Designing an antibody against a helix-turn-helix regulator

The target is a helix-turn-helix transcriptional regulator from Thioalkalivibrio, or possibly one domain of it.

Target sequence: MPDNVQDPVYLSERDIARRYGVHPKTPWYWLKSSDFPEPVRLGPRCTRWRLEDLQAWEARRAGGTE

Starting antibody Fv: VH: EVQLQQSGAELVRAGSSVKMSCKASGYTFTDKTINWVKQRPGQGLEWIGYIRPRNGYTKYNEKFKGKTTLTVDKSSSTAYMQLRSLTSEDSAVYFCARLGDYNYLGYSGYWGQGTTLTVSS VL: DISMTQGTSSLSARLGDRVTISCRASQDIKKFLNWYQQKPDGTVSLLIYYSSRLHSGVPSRFSGSGSGTDYSLTISTLEQEDIATYFCQQTFKNPPTFGGGTKLEIK

Backbone model:
Amino acid sequence: MPDNVQDPVYLSERDIARRYGVHPKTPWYWLKSSDFPEPVRLGPRCTRWRLEDLQAWEARRAGGTE
Amino acid sequence: EVQLQQSGAELVRAGSSVKMSCKASGYTFTDKTINWVKQRPGQGLEWIGYIRPRNGYTKYNEKFKGKTTLTVDKSSSTAYMQLRSLTSEDSAVYFCARLGDYNYLGYSGYWGQGTTLTVSS
Amino acid sequence: DISMTQGTSSLSARLGDRVTISCRASQDIKKFLNWYQQKPDGTVSLLIYYSSRLHSGVPSRFSGSGSGTDYSLTISTLEQEDIATYFCQQTFKNPPTFGGGTKLEIK
């Protein structure tokens, strides 16, 4: 049987900033200018990035993906 | 339930342009990227490009640059694909498809029914 | 571009058979491999993403496996509704590319 993804970890823009050493506004700029992963909506005022999406983006960049 | 409803079949003359639509429902339109895919009769599938409805960002397969323009209308939750300078090579079924839940894995989780384009000389 | 090869373009099997469809990439695609089903009426739907993950609502008789360049889709117990063409797709490098398809018929 295929494995399901375990309970996801969600990162805020501040977590992204810490992870990549950038300003908290940078992930939003990357959405307008690159294939950086879109965040998911967890509630009316709660938008976060799924850690697995970030890890996939990182893996594709390491493999020469645009 | 996520649904993508595409516009009806088109019969157009070579040299003209066509614009087809993909109306989304059942989710927040601006949250997910829309892919476009071409299938010629008896042939496989080709990725044309995608558009991010949040901000209009597009990425095209180099093969389709200059041929294709992707746009969105947020107010109607509709994505559009325009093809220009039509030739018989453009006769195909065209699909729109929304990304699945894992945004960067790149898979198309939900598909429209397809729009058949026939280009006559 | 990464080319995707499905070595069998057409496959016949009987109801209840275990069926395996193969897909090979021209280079390592790091499990960024998806499987789609196209019914005879033209309807396309996702079965498997990221090599082995079952999409919501897909019957558990479908499974995927593989890594590197070699991937497969398995139907454990073939049913009538599984008459379709099956496409693999890599999403590791742009442009995403599809295999040529494997048409599955029931004998």

The site runs from L31 through a loop to R41, and from R50 along a helix to the chain's tail. It mixes acidic residues (D35, E38, E52, D53) with arginines (R41, R50, R60). Antibody residues carry H: for the heavy chain or L: for the light, numbered sequentially along each chain, and target residues have no prefix. All structures and binding outcomes here are computer predictions, not measurements. Each design is made from, and compared with, the best design so far.

1. What does H:R52L do, when the arginine hydrogen-bonds to the backbone of L31, S34 and F36 and rests against E38? The modelled interaction gets weaker, so the starting design stays. Leucine lies against D35, the pose shifts, and H:D31 loses its salt bridge with R41. Arginine's several hydrogen-bond donors probably anchor this loop in a way leucine cannot.

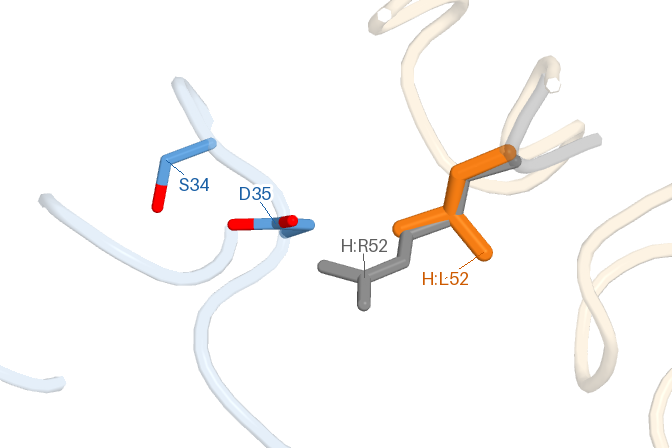
H:R52L near S34 and D35, with the old binder laid onto the new pose, the old side chain gray, the new one orange and target residues blue. The close-ups each come from a single predicted structure, whose polar contacts are dashed; the discussion ignores those that don't recur across predictions.

2. How does H:D101N + H:L105Y + H:Y107D fare, given that H:D101 grazes R50 and D53, H:L105 grazes D53 and A56, and H:Y107 has no steady contact? It is predicted to strengthen binding, and all three mutations are kept. The H:N101 backbone bonds to R50, while H:Y105 bonds to E52 and packs against E52 and A56. H:D107 makes no steady contact. Removing a negative charge near D53 and adding a larger polar side chain may both help, but their effects are not separated here.

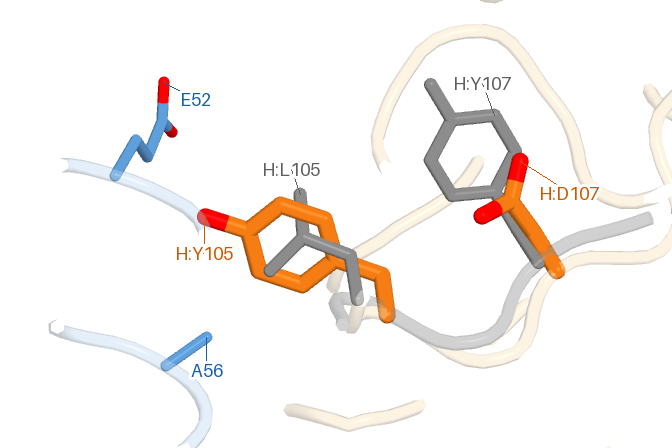
H:L105Y and H:Y107D, shown with E52 and A56.

3. What follows from H:T33S, where the threonine now only brushes E38? Predicted binding is about the same, and threonine stays. Serine brushes E38 too, although some contacts of heavy CDR3 rearrange. The lost methyl group seems to matter little.

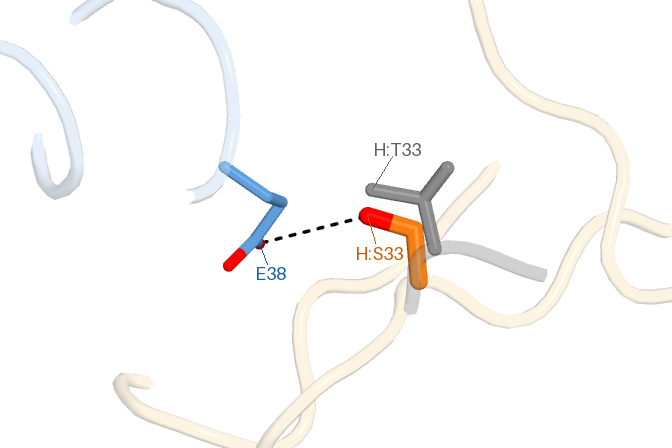
H:T33S beside E38.

4. What about L:N94R, replacing an asparagine that scarcely reaches D35 and R60? The modelled interaction gets stronger, making this the best design so far. The arginine forms a salt bridge with D35, and H:T33 and H:Y57 gain hydrogen bonds to E38 and the S33 backbone. A longer, positive side chain likely turns a near miss into a useful charge pair.

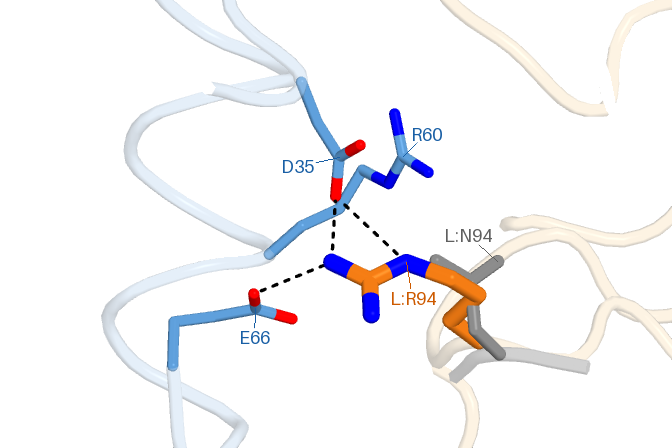
L:N94R with D35, R60 and E66.

5. H:K32 grazes E38, H:Y57 covers K32 to S34 and bonds to the S33 backbone, and L:F32 lies on A56, A59 and R60. What happens with H:K32F + H:Y57L + L:F32T? Predicted binding weakens sharply, and the mutations are dropped. No reliable pose emerges, so there are no new contacts to read. Losing two aromatic surfaces is a plausible cause, though no single mutation can be blamed.

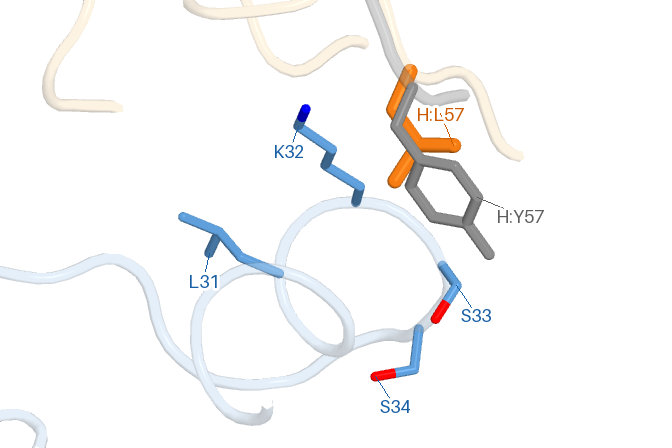
H:Y57L with L31, K32, S33 and S34.

6. H:N103 bonds to E38 and D53, H:Y104 packs against A56 and R60, and L:F92 against R60 and G63. Where does H:N103Y + H:Y104E + L:F92Q lead? The modelled interaction gets much weaker, and the set is discarded. H:Y103 rests on A56 without the old hydrogen bonds, H:E104 sits close to the equally negative D53, and L:Q92 hardly reaches R60. Repulsion and lost contacts may both contribute.

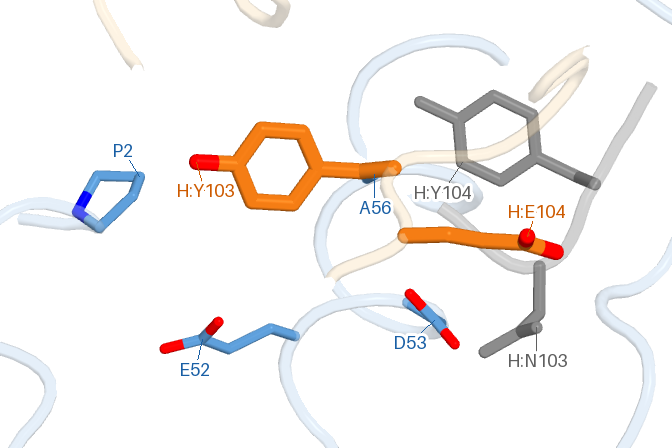
H:N103Y and H:Y104E with P2, E52, D53 and A56, the old binder laid onto the new pose.

7. What is the effect of L:T91F, at a position that bonds to R60 through its backbone? It is predicted to weaken binding greatly, so threonine remains. The bond disappears, L:R94 ends up near the positive R60, and three heavy-chain hydrogen bonds are lost. Even a backbone contact can depend on the side chain, and the bulky ring probably displaces the loop.

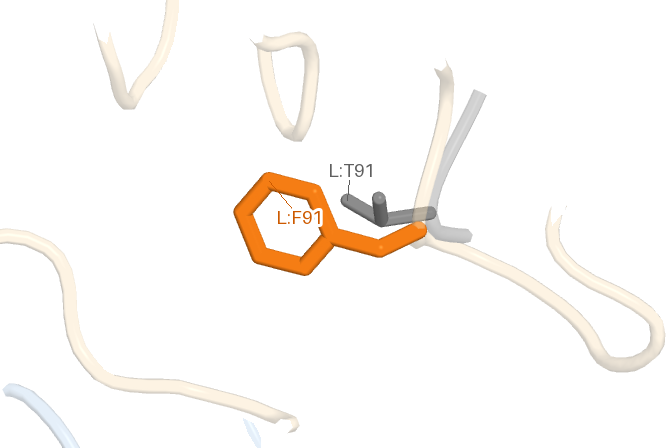
L:T91F, with no target residue close enough to be drawn.

8. The H:N101 backbone bonds to R50. What comes of H:N101D, which restores the starting residue? The modelled interaction becomes far weaker, and asparagine is retained. Aspartate forms a salt bridge with R60, but bonds to E38, D35 and S33 vanish elsewhere. The charge seems to favor a different arrangement that costs more than the bridge provides. This also suggests that H:D101N contributed to design 2.

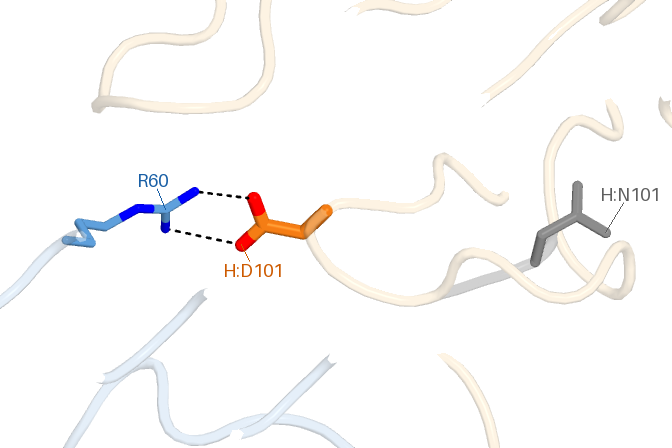
H:N101D with R60, the old binder laid onto the new pose.

9. How does H:Y50E compare, when the tyrosine now hydrogen-bonds to D35? Predicted binding weakens, and the mutation is left behind. Glutamate finds no steady partner, and L:F32 and L:T91 lose contacts with R60. The likely trouble is that a hydrogen-bond donor facing an aspartate has become another negative charge.

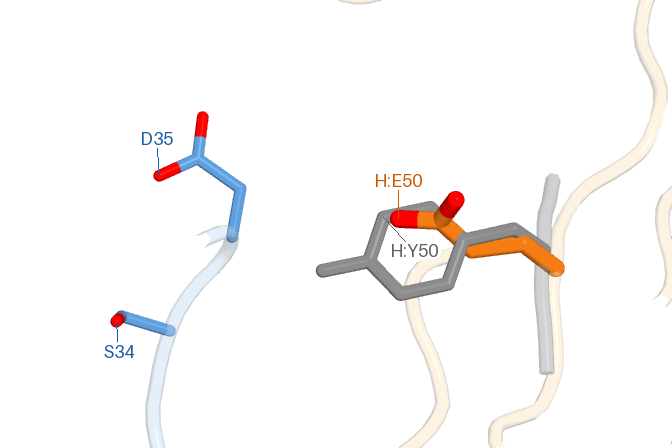
H:Y50E near S34 and D35.

10. What does H:N103H change, given the asparagine's backbone bond with E38 and its backbone and side-chain bonds to D53? The modelled interaction gets much weaker, so histidine is not adopted. It still lies against both residues but makes none of those bonds. Its ring may be too large to let the loop settle here.

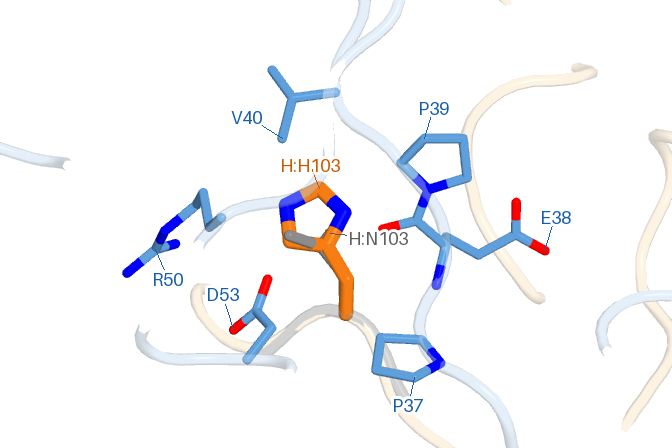
H:N103H among P37, E38, P39, V40, R50 and D53.

11. And H:N103S + H:Y104M + L:S51T, where H:N103 bonds to E38 and D53, H:Y104 lies on A56 and R60, and L:S51 has no steady contact? This is predicted to strengthen binding and becomes the best design so far. H:S103 bonds to R50, while H:M104 packs against E52 and A56 and bonds to D53 through its backbone. L:T51 stays out of contact. A small polar residue beside a flexible nonpolar one may fit the helix better, but the gain belongs to the set.

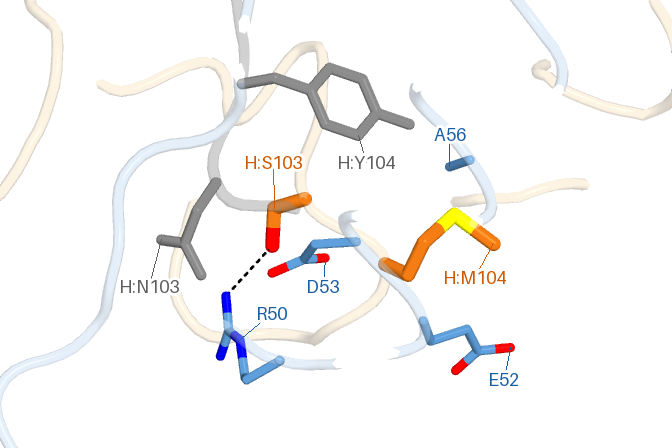
H:Y104M and H:N103S with R50, E52, D53 and A56, the old binder laid onto the new pose.

12. H:Y50 bonds to D35, H:S103 bonds to R50, and L:R53 forms a salt bridge with E52. What results from H:Y50E + H:S103G + L:R53V? Predicted binding falls steeply, and none is carried forward. H:E50 and L:V53 have no steady contacts, and H:G103 only skims R60. Three polar links go together, probably outweighing the new contacts of H:N101 with P37 and E38. Design 9 suggests that H:Y50E accounts for part of the loss.

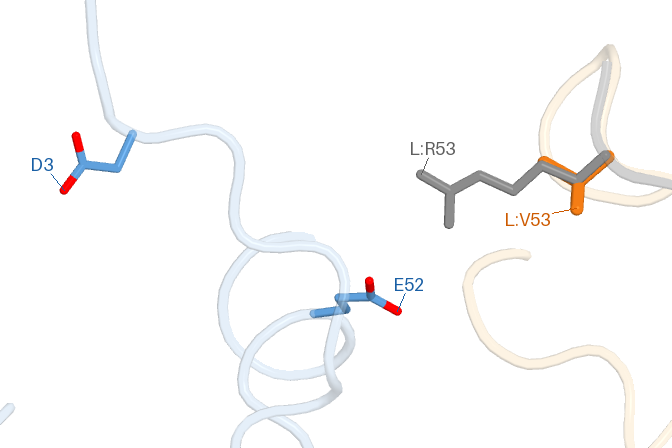
L:R53V with D3 and E52.

13. H:R52 grips the loop backbone and, like H:R54, pairs with E38, while L:R94 pairs with D35. How does H:R52Y + H:R54L + L:R94A turn out? The modelled interaction is far weaker, and the arginines stay. The pose is too uncertain to interpret. Removing three positive partners of an acidic loop is the likely cause, consistent with designs 1 and 4.

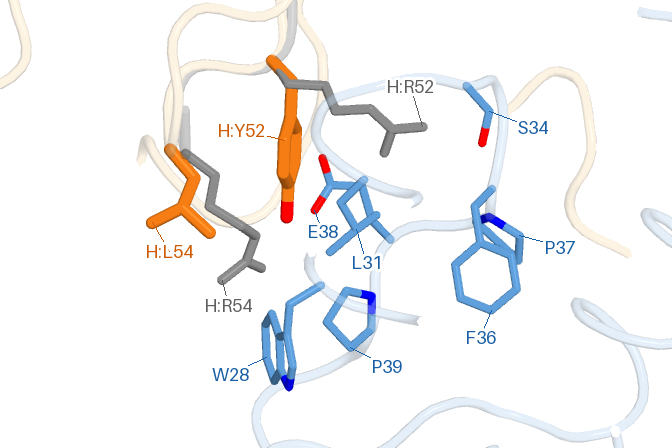
H:R52Y and H:R54L with W28, L31, S34 and F36 to P39, the variant laid onto the earlier design's pose.

14. What does L:R53N alone do to a position that forms a salt bridge with E52? It is predicted to weaken binding considerably and is set aside. Asparagine merely brushes V5, and L:T91 loses a bond to R60, although H:S103 gains one to D53. Being polar seems insufficient without arginine's reach and charge.

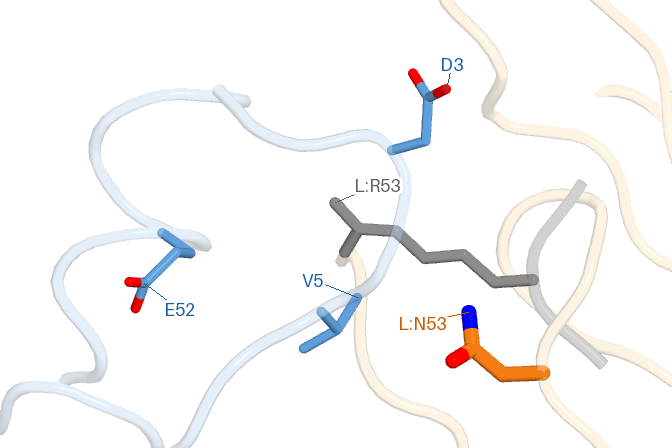
L:R53N with D3, V5 and E52.

15. H:R52 holds the loop backbone and E38, H:Y57 covers K32 to S34 and bonds to S33, and H:S103 bonds to R50. What about H:R52Y + H:Y57F + H:S103D? The modelled interaction weakens greatly, and the set is dropped. No dependable pose is found. Losing H:R52 fits design 1, but the missing tyrosine hydroxyl and the added negative charge could also matter.

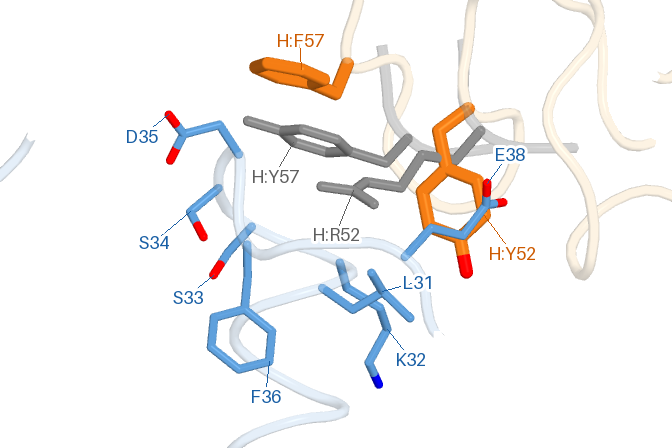
H:R52Y and H:Y57F with L31 to F36 and E38.

16. H:N55 bonds to the L31 backbone and touches K32, L:S52 has no steady contact, and L:R53 pairs with E52. How does H:N55Y + L:S52Y + L:R53N fare? Predicted binding is much weaker, leaving the best design so far unchanged. H:Y55 packs against L31 and K32 without the hydrogen bond, and L:Y52 against P2. Both the E52 bridge and the H:R54 bridge to E38 are lost. Since L:R53N was costly by itself, the tyrosines cannot be judged separately.

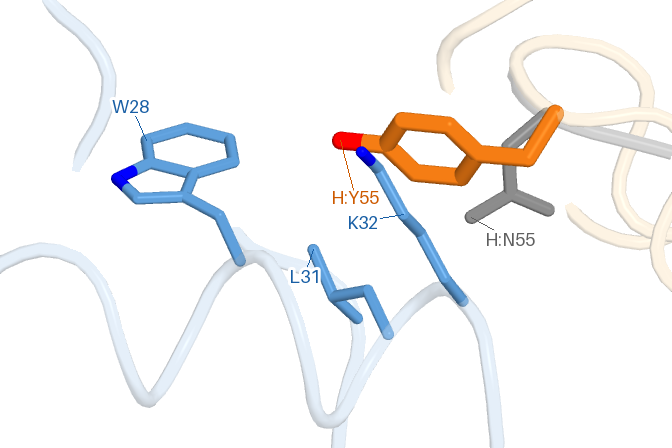
H:N55Y with W28, L31 and K32.

17. H:S103 bonds to R50, H:D107 now forms a salt bridge with it, and L:F92 lies on R60 and G63 with a backbone bond to T65. What follows from H:S103K + H:D107W + L:F92Y? The modelled interaction gets far weaker, and these are not kept. In a different pose, H:K103 bonds to the L31 and S34 backbone, L:Y92 bonds to R60 and G63, and H:W107 has no steady contact. The new bonds apparently do not make up for losing both links to R50.

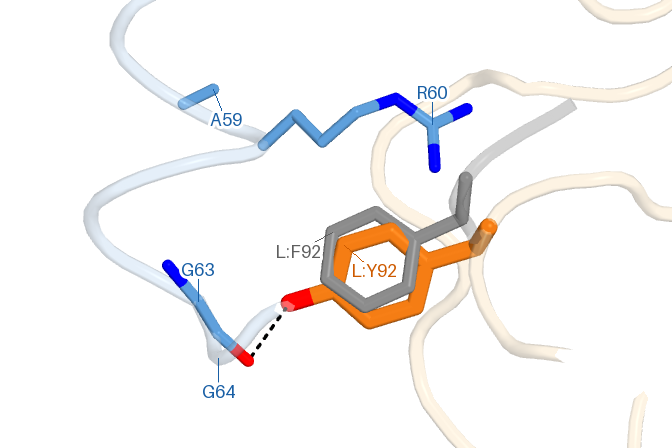
L:F92Y with A59, R60, G63 and G64.

18. What happens with L:R53H, at the arginine that pairs with E52? It is predicted to weaken binding markedly, so arginine stays. Histidine makes no steady contact, and H:N101 loses its backbone bond to R60. Shorter and mostly uncharged, histidine probably fails to hold E52 for the same reason as asparagine.

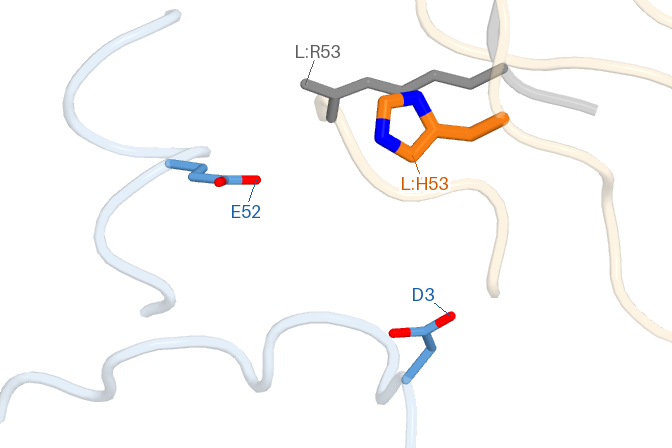
L:R53H with D3 and E52.

Design 11 is the best overall, with a confidently modelled interface and much stronger predicted binding than the start. It carries H:D101N + H:N103S + H:Y104M + H:L105Y + H:Y107D + L:S51T + L:N94R.

Final sequence: VH: EVQLQQSGAELVRAGSSVKMSCKASGYTFTDKTINWVKQRPGQGLEWIGYIRPRNGYTKYNEKFKGKTTLTVDKSSSTAYMQLRSLTSEDSAVYFCARLGNYSMYGDSGYWGQGTTLTVSS VL: DISMTQGTSSLSARLGDRVTISCRASQDIKKFLNWYQQKPDGTVSLLIYYTSRLHSGVPSRFSGSGSGTDYSLTISTLEQEDIATYFCQQTFKRPPTFGGGTKLEIK

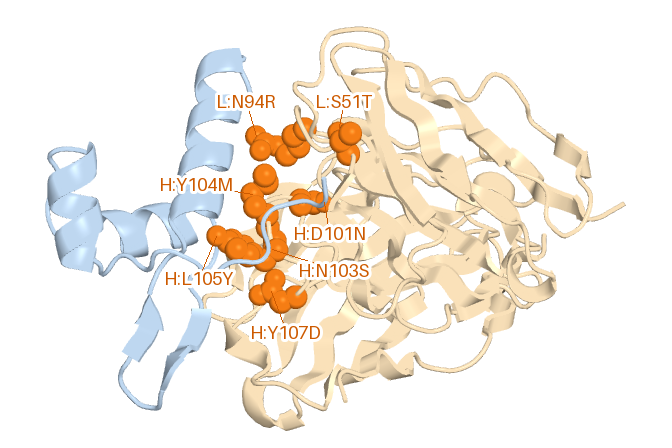
The whole final complex, with the target pale blue, the binder pale orange and the side chains that differ from the start as orange spheres.

The predictions favor long, positive side chains facing this target's acidic residues: L:R53 for E52, L:R94 for D35, and H:R52 for E38 and the loop backbone before it. They also favor a hydrogen-bond donor for D35 at H:Y50, a compact residue at L:T91 beside R60, and neutral asparagine over aspartate at H:N101.

Other preferences rest on combined mutations and are less certain. These include a small polar H:S103 and an acidic H:D107 at R50, methionine and tyrosine at H:M104 and H:Y105 against the helix around E52, arginine at H:R54, and aromatic rings at H:Y57, L:F32 and L:F92.

The predictions disfavor replacing H:R52 or L:R53 with the uncharged residues tried, putting acids at H:Y50 or H:N101, and adding rings at L:T91 or H:S103. A new salt bridge or hydrogen bond is expected to help only if the rest of the interface holds together around it.